The target was a DUF3263 domain-containing protein from Actinoalloteichus.

Target sequence: MTTAWPPDDPEEQVAAVRFATSWWRYPGSLEQAARERYGVTGARFWQGINSLITERHVMAALPNECNRLLRLRDRRRVARTRRRGGYRDCG

Starting nanobody, numbered sequentially along the chain: QVQLVESGGGLVQAGGSLKVSCAASGRTSSDDDYAWFRQAPGKEREFVSGIRWDGSTHYADSVKGRFTISRDNTKNTVSLQMDSLKPEDTAVYYCAAWVIYTPADGLLNSSIYWGQGTQVTVSS

Modelled complex:
């Protein structure tokens, strides 16, 4: 069977985020490459990546990549919250 | 979704120069990454050059120093200036875009979009 996903080893956690953000190395499908390397579906792969980008040591190793991904994730979350809170403030 | 259209391919003599361009349309963002790949007859598609959202660039060793990637976010175009061309640079050149998005569940995902390619032929 495959190793645990996301990986337990801190250096392998960094490697996984670098793998996800190095899309140009996988000209066919990142999802297929992730299945071959980590043994997980595309959805499960990204669920793991979402958890890893908040780890302190991953952020320290890949600050630009992690901050980019967090910014994009937070943009979606903020938009959902703003829709409820900002309506009819000046009518 | 994103549509990519390459242009600028053609026939050029060895030592010459050529510029290929990629026009992006649809749900594009300044946070997207772009790259050029190429595929020669009988070979696997290979990475040529990439440009990230932050402007940083990457090149395959075989083209470093000869090719220059650039992007214009206002025109949504990505260009590859190819100098000192060699016969081994002959290939179909593909533009690719990596788009990160957040589906309704709030988790990150990504998609890669490809153009149809433009032929570059370098003669001896």
């Amino acid at each position: 069977m495959t190793t645990a996903w996301p990986p337990d080893d801190p250096e392998e956690q960094v490697a996984a985020v670098r793998f996800a953000t190095s899309w140009w190395r996988y000209p066919g499908s990142l999802e297929q490459a992730a299945r071959e390397r980590y043994g997980v579906t595309g959805a499960r792969f990204w669920q793991g990546i979402n958890s890893l980008i908040t780890e302190r040591h991953v952020m320290a190793a890949l600050p630009n990549e992690c901050n980019r991904l967090l910014r994009l994730r937070d943009r979606r979350r903020v938009a959902r919250t703003r829709r409820r809170g900002g309506y009819r403030d000046c009518g | 979704q994103v549509q990519l259209v390459e242009s600028g391919g053609g026939l050029v003599q060895a030592g010459g120069s050529l510029k290929v361009s990629c026009a992006a349309s649809g749900r594009t963002s300044s946070d997207d990454d772009y790259a050029w790949f190429r595929q020669a007859p009988g070979k696997e598609r290979e990475f040529v050059s990439g440009i990230r959202w932050d402007g940083s660039t990457h090149y395959a060793d075989s083209v470093k120093g000869r090719f220059t990637i650039s992007r214009d976010n206002t025109k949504n175009t990505v260009s590859l200036q190819m100098d000192s061309l060699k016969p081994e640079d002959t290939a179909v050149y593909y533009c690719a875009a990596w788009v990160i998005y957040t589906p309704a569940d709030g988790l990150l995902n990504s998609s890669i979009y490809w153009g149809q390619g433009t032929q570059v032929t370098v003669s001896s």

All structures described here, and all gains, losses and ties in binding, were computed rather than measured.

Adding Gly106→Arg to the binder was predicted to tighten binding. The CDR3 glycine had only grazed the target's Arg73. Arginine lay against that residue, formed a salt bridge with the target's Asp74 and hydrogen-bonded through its backbone to Asn50. These gains apparently outweighed the repulsion from the target's nearby Arg73, Arg77 and Arg88, and this mutant became the working design.

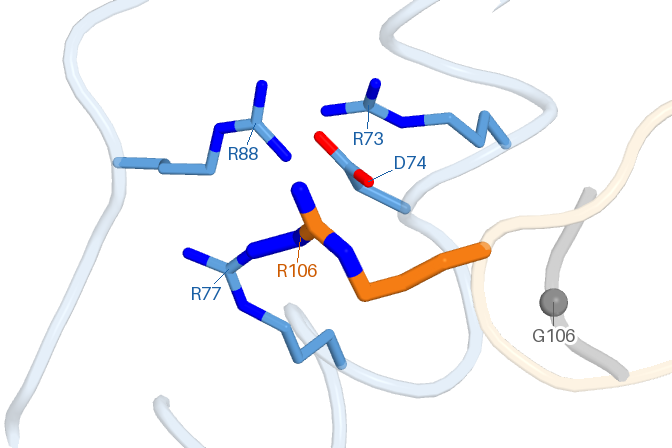
Gly106→Arg near the target's Arg73, Asp74, Arg77 and Arg88, with the old side chain gray, the new one orange and target residues blue. Throughout, dashed lines are the polar contacts of just the one model drawn; the discussion ignores those that don't recur across predictions.

The Arg52→His + Asp105→Asn mutant was expected to bind more weakly than the working design. In CDR2, histidine kept contact with the target's Trp24 but gave up the salt bridge to Glu65. In CDR3, neutralizing Asp105 removed a salt bridge to the target's Arg80, and neighboring Arg106 lost its bonds to Asn50 and Asp74. A loosened CDR3 may explain the decline, though the mutations were not separated.

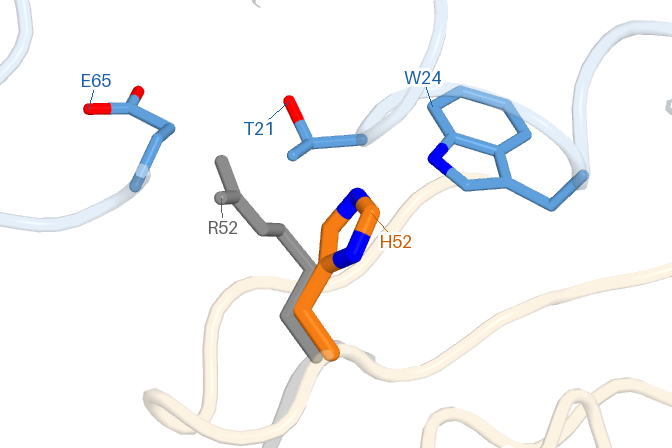
Arg52→His with the target's Thr21, Trp24 and Glu65.

Carrying Asp33→Leu + Asn109→Lys, the binder was modelled as attaching less firmly. Asp33 in CDR1 had hydrogen-bonded to the target's Trp23 and paired with Arg68. Leucine could do neither and touched Trp24 instead. Position 109 merely brushed the target's Trp46 before and after, so the missing aspartate was the likelier cause.

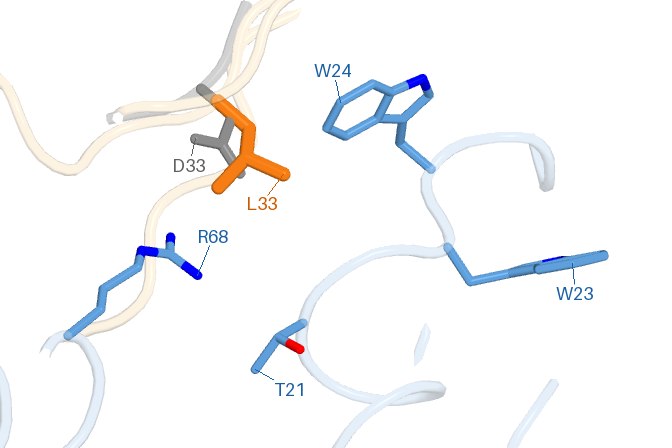
Asp33→Leu with the target's Thr21, Trp23, Trp24 and Arg68.

Asp33→Tyr + Tyr34→Arg likely disfavored complex formation. Tyrosine at 33 also traded the bonds to the target's Trp23 and Arg68 for contact with Trp24, while Arg34 found no steady partner. The binder's Asp31 lost its salt bridge to Arg71 as well. Both changes made CDR1 less negative, which probably suited this arginine-rich surface poorly.

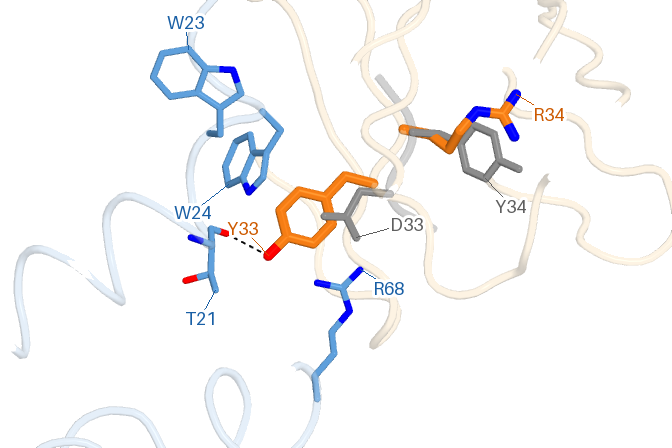
Asp33→Tyr + Tyr34→Arg with the target's Thr21, Trp23, Trp24 and Arg68.

For Thr102→Ser + Leu107→Glu, the computed verdict on binding was favorable. Serine kept threonine's contact with the target's Arg73 and added a hydrogen bond to its backbone. Glu107, like the leucine before it, only skimmed the target's Asn50 and Arg73, but its negative charge may have complemented the basic surroundings. Either could have helped, and both joined the working design.

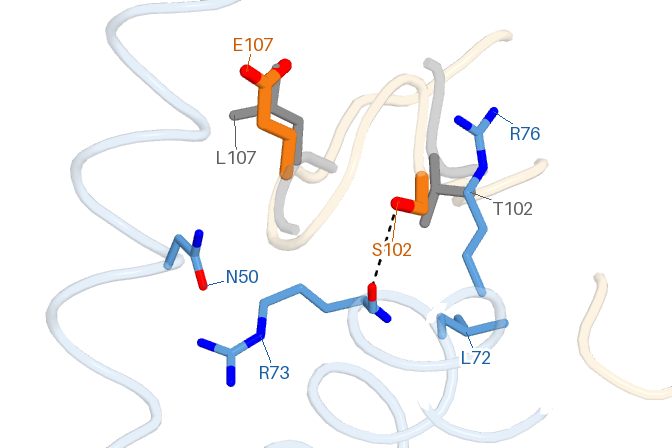
Thr102→Ser + Leu107→Glu with the target's Asn50, Leu72, Arg73 and Arg76.

Introducing Arg52→Glu + Leu108→Tyr was predicted to weaken binding greatly. Glu52 replaced a salt bridge to the target's Glu65 with a like charge. Leu108 had nestled among the target's Trp46, Asn50, Leu72 and Arg73. Tyrosine reached the backbone of Leu69 but left Leu72, and the binder's Ser102 and Arg106 lost their hydrogen bonds, suggesting that the ring had displaced the loop.

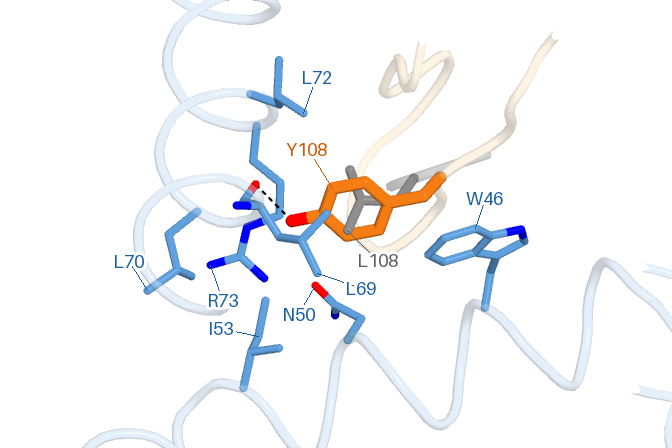
Leu108→Tyr with the target's Trp46, Asn50, Ile53, Leu69, Leu70, Leu72 and Arg73.

The Asp31→Trp + Ile100→Arg mutant was expected to bind far more weakly than the working design, and it could not be placed reliably on the target. Asp31 had formed salt bridges with the target's Arg71 and Arg75, while Ile100 had rested against Trp46, Leu69 and Leu72. Removing an acid from a basic patch and putting a charge into a hydrophobic one were both plausible causes.

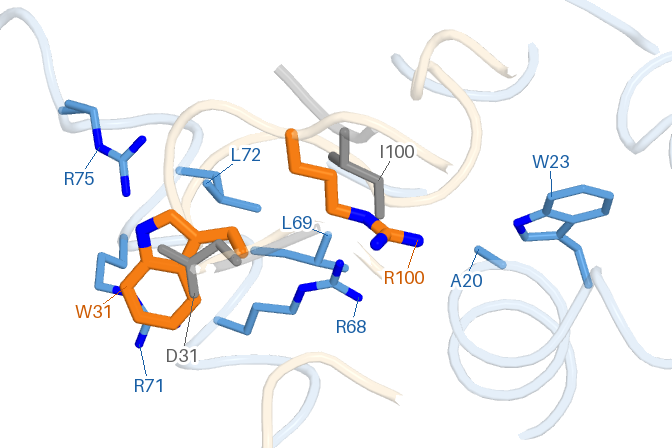
Asp31→Trp + Ile100→Arg laid onto the earlier design's pose, with the target's Ala20, Trp23, Arg68, Leu69, Arg71, Leu72 and Arg75.

With Gly50→Lys + Leu108→Trp, the binder was computed to hold on far less firmly, again with no trustworthy binding arrangement. Gly50 in CDR2 had made no lasting target contact, whereas Leu108 had sat between the target's Trp46 and Leu72. Both replacements added considerable bulk, so crowding was possible at either site.

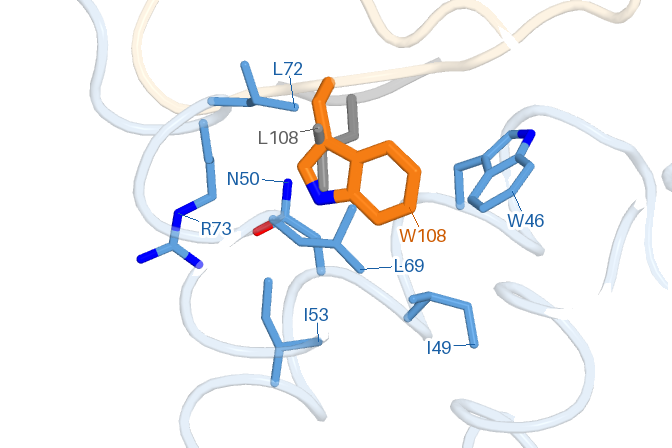
Leu108→Trp with the target's Trp46, Ile49, Asn50, Ile53, Leu69, Leu72 and Arg73.

Ile100→Phe + Ser110→Leu likely worked strongly against complex formation. Phenylalanine retained isoleucine's partners and also reached the target's Arg68, but leucine could not reproduce Ser110's hydrogen bond to Trp46. Elsewhere, the binder's Trp98 lost touch with Leu30, and Leu108 with Leu72. The larger side chains seemed to disturb their neighbors' fit.

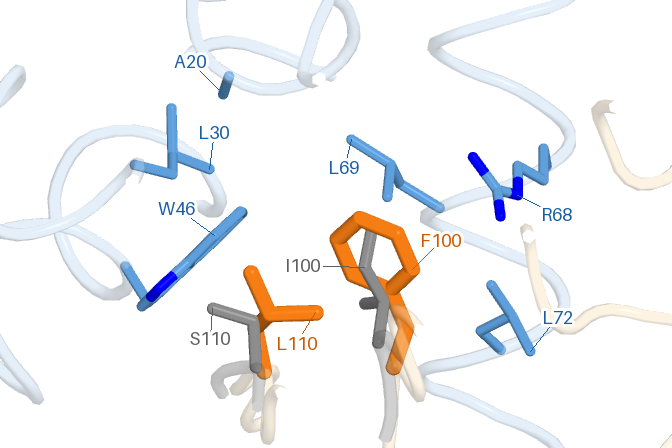
Ile100→Phe + Ser110→Leu with the target's Ala20, Leu30, Trp46, Arg68, Leu69 and Leu72.

On Ala35→Tyr, the predicted verdict was neutral. Alanine had scarcely reached the target's Trp24, whereas tyrosine leaned on both Trp23 and Trp24. However, the binder's Phe37 lost Trp24 and its Trp53 lost Glu65, so the gains and losses may have cancelled. The working design kept alanine.

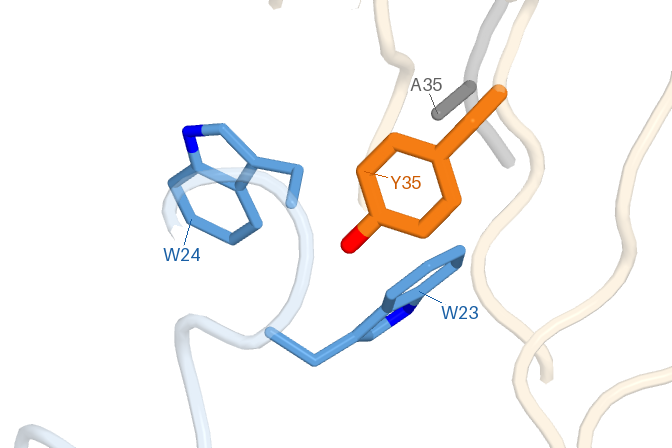
Ala35→Tyr with the target's Trp23 and Trp24.

Adding Ser110→Tyr was predicted to make binding much weaker. Tyrosine touched the target's Glu31 and Trp46 but forfeited serine's hydrogen bond to Trp46. The binder's Phe37, Ile100 and Ile112 also lost contact with the target's Trp24, Trp46 and Trp23, respectively. This single mutation suggested that position 110 needed a small hydrogen-bonding side chain.

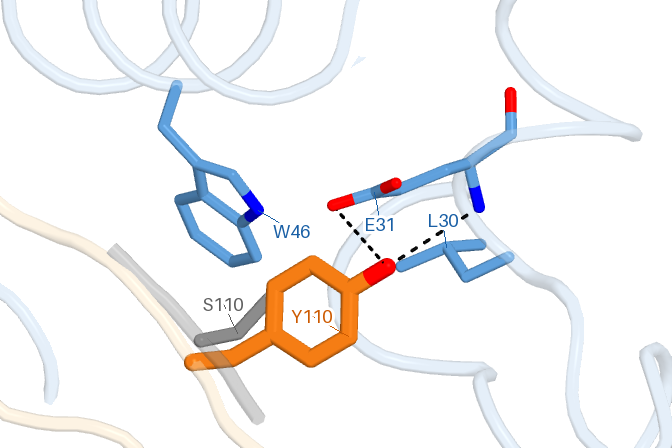
Ser110→Tyr with the target's Leu30, Glu31 and Trp46.

The Arg52→Ser + Arg106→Leu mutant was expected to bind about as well as the working design, and it was not adopted. Ser52 lost the salt bridge to the target's Glu65 and most contact with Trp24. Leu106 gave up contact with the target's Arg73 but escaped the repulsion from Arg73 and Arg77, and it kept the backbone hydrogen bond to Asn50. That bond, absent with glycine, may have mattered more than arginine's charge.

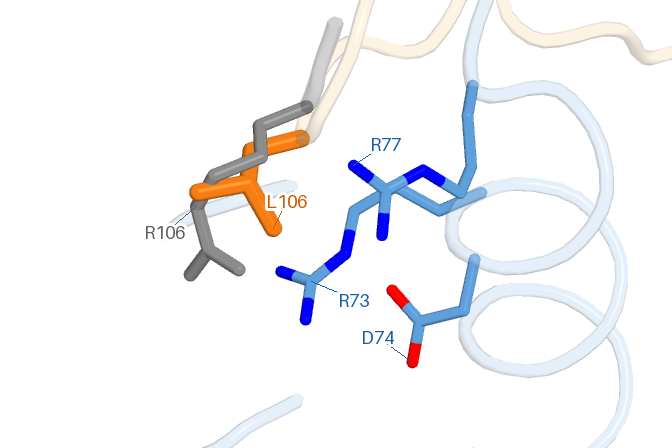
Arg106→Leu with the target's Arg73, Asp74 and Arg77.

Carrying Arg52→Leu + Trp98→Phe, the binder was modelled as attaching more firmly. Leu52 stayed against the target's Trp24 without any salt bridge to Glu65, and Phe98 preserved tryptophan's contacts with Trp23 and Leu30. No new contact explained the gain, although a nonpolar leucine and a smaller ring may have fitted this aromatic patch better. Both mutations entered the working design.

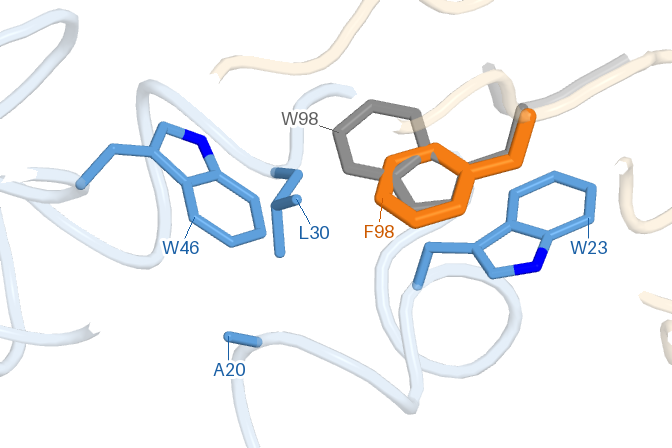
Trp98→Phe with the target's Ala20, Trp23, Leu30 and Trp46.

Phe98→Asp + Ser102→Val likely disfavored complex formation severely, and the modelling produced no dependable complex. Aspartate put a charge where a ring had met the target's Trp23 and Leu30. Valine lacked a hydroxyl for hydrogen bonding to the backbone of the target's Arg73. Either change could have contributed.

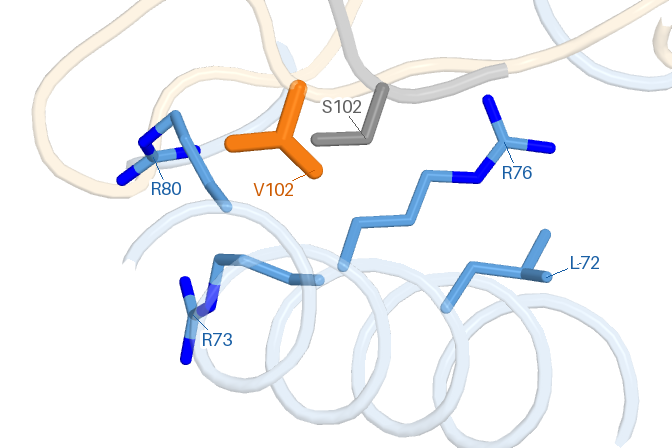
Ser102→Val with the target's Leu72, Arg73, Arg76 and Arg80.

For Leu108→Trp alone, the computed verdict was strongly unfavorable. Tryptophan kept all of leucine's partners and even hydrogen-bonded to the target's Asn50. Yet the binder's Arg106 lost its own bond to Asn50, and Ser102 parted from Arg76. As with tyrosine, an oversized side chain appeared to gain a local bond at the expense of the surrounding loop.

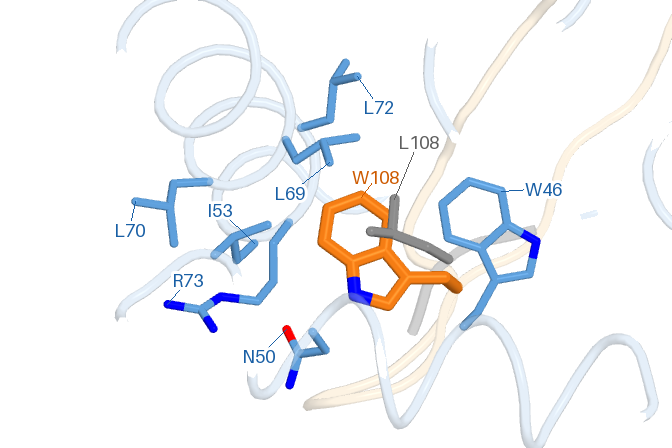
Leu108→Trp with the target's Trp46, Asn50, Ile53, Leu69, Leu70, Leu72 and Arg73.

Introducing Phe98→Leu + Ala104→Asp was predicted to weaken binding. Leu98 touched the target's Trp23 and Trp24 but no longer reached Leu30, and the binder's Phe37 lost Trp24. Ala104 had lightly touched the target's Arg76, yet aspartate formed no stable pairing there. Placing an acid near an arginine did not guarantee a salt bridge.

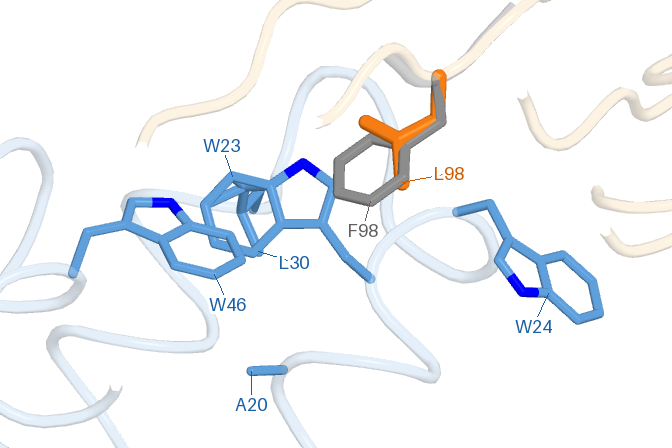
Phe98→Leu with the target's Ala20, Trp23, Trp24, Leu30 and Trp46.

The Phe98→Leu + Asn109→Val mutant was expected to bind more weakly than the working design. Leu98 again kept the target's Trp23 and lost Leu30. Position 109 remained at the fringe of Trp46, while the binder's Leu108 slipped away from Asn50. The repeated decline pointed toward a need for an aromatic ring at 98, although leucine was never tested alone.

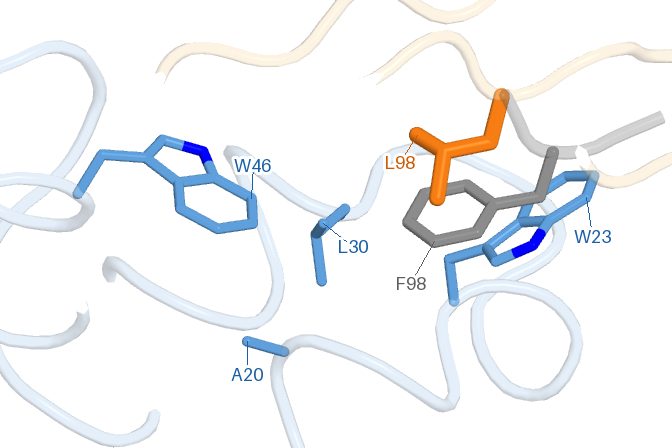
Phe98→Leu with the target's Ala20, Trp23, Leu30 and Trp46.

The best design combined Arg52→Leu + Trp98→Phe + Thr102→Ser + Gly106→Arg + Leu107→Glu. It was predicted to bind far better than the starting nanobody, with a confidently modelled interface.

Final sequence: QVQLVESGGGLVQAGGSLKVSCAASGRTSSDDDYAWFRQAPGKEREFVSGILWDGSTHYADSVKGRFTISRDNTKNTVSLQMDSLKPEDTAVYYCAAFVIYSPADRELNSSIYWGQGTQVTVSS

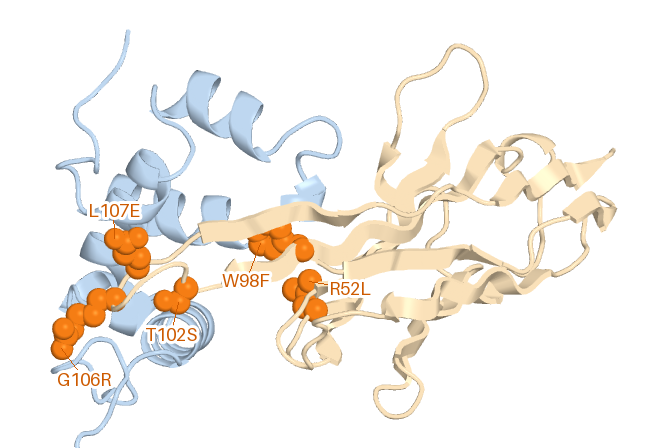
The final complex, with the target pale blue, the binder pale orange and side chains that differ from the start as orange spheres.

Overall, the predictions favored a binder that covered the target's hydrophobic patches closely and met its arginines with acids. The target's Trp23 and Trp24 were covered by nonpolar binder residues, including Phe37, Phe47, Leu52 and an aromatic ring at 98 that also reached Leu30. The patch formed by the target's Trp46, Leu69 and Leu72 suited the medium-sized aliphatic Ile100 and Leu108. The binder's Asp31 and Asp33 paired with Arg68, Arg71 and Arg75, while Ser102, Ser110 and the backbone at 106 supplied hydrogen bonds to Arg73, Trp46 and Asn50, respectively.

The clearest changes to avoid were large rings at 108 and 110, even when they added contacts. Evidence from paired mutations also argued against removing the CDR1 aspartates, putting charge at 98 or 100, and enlarging 100. Positions 35 and 106 appeared more tolerant, and the salt bridge from position 52 to the target's Glu65 seemed dispensable.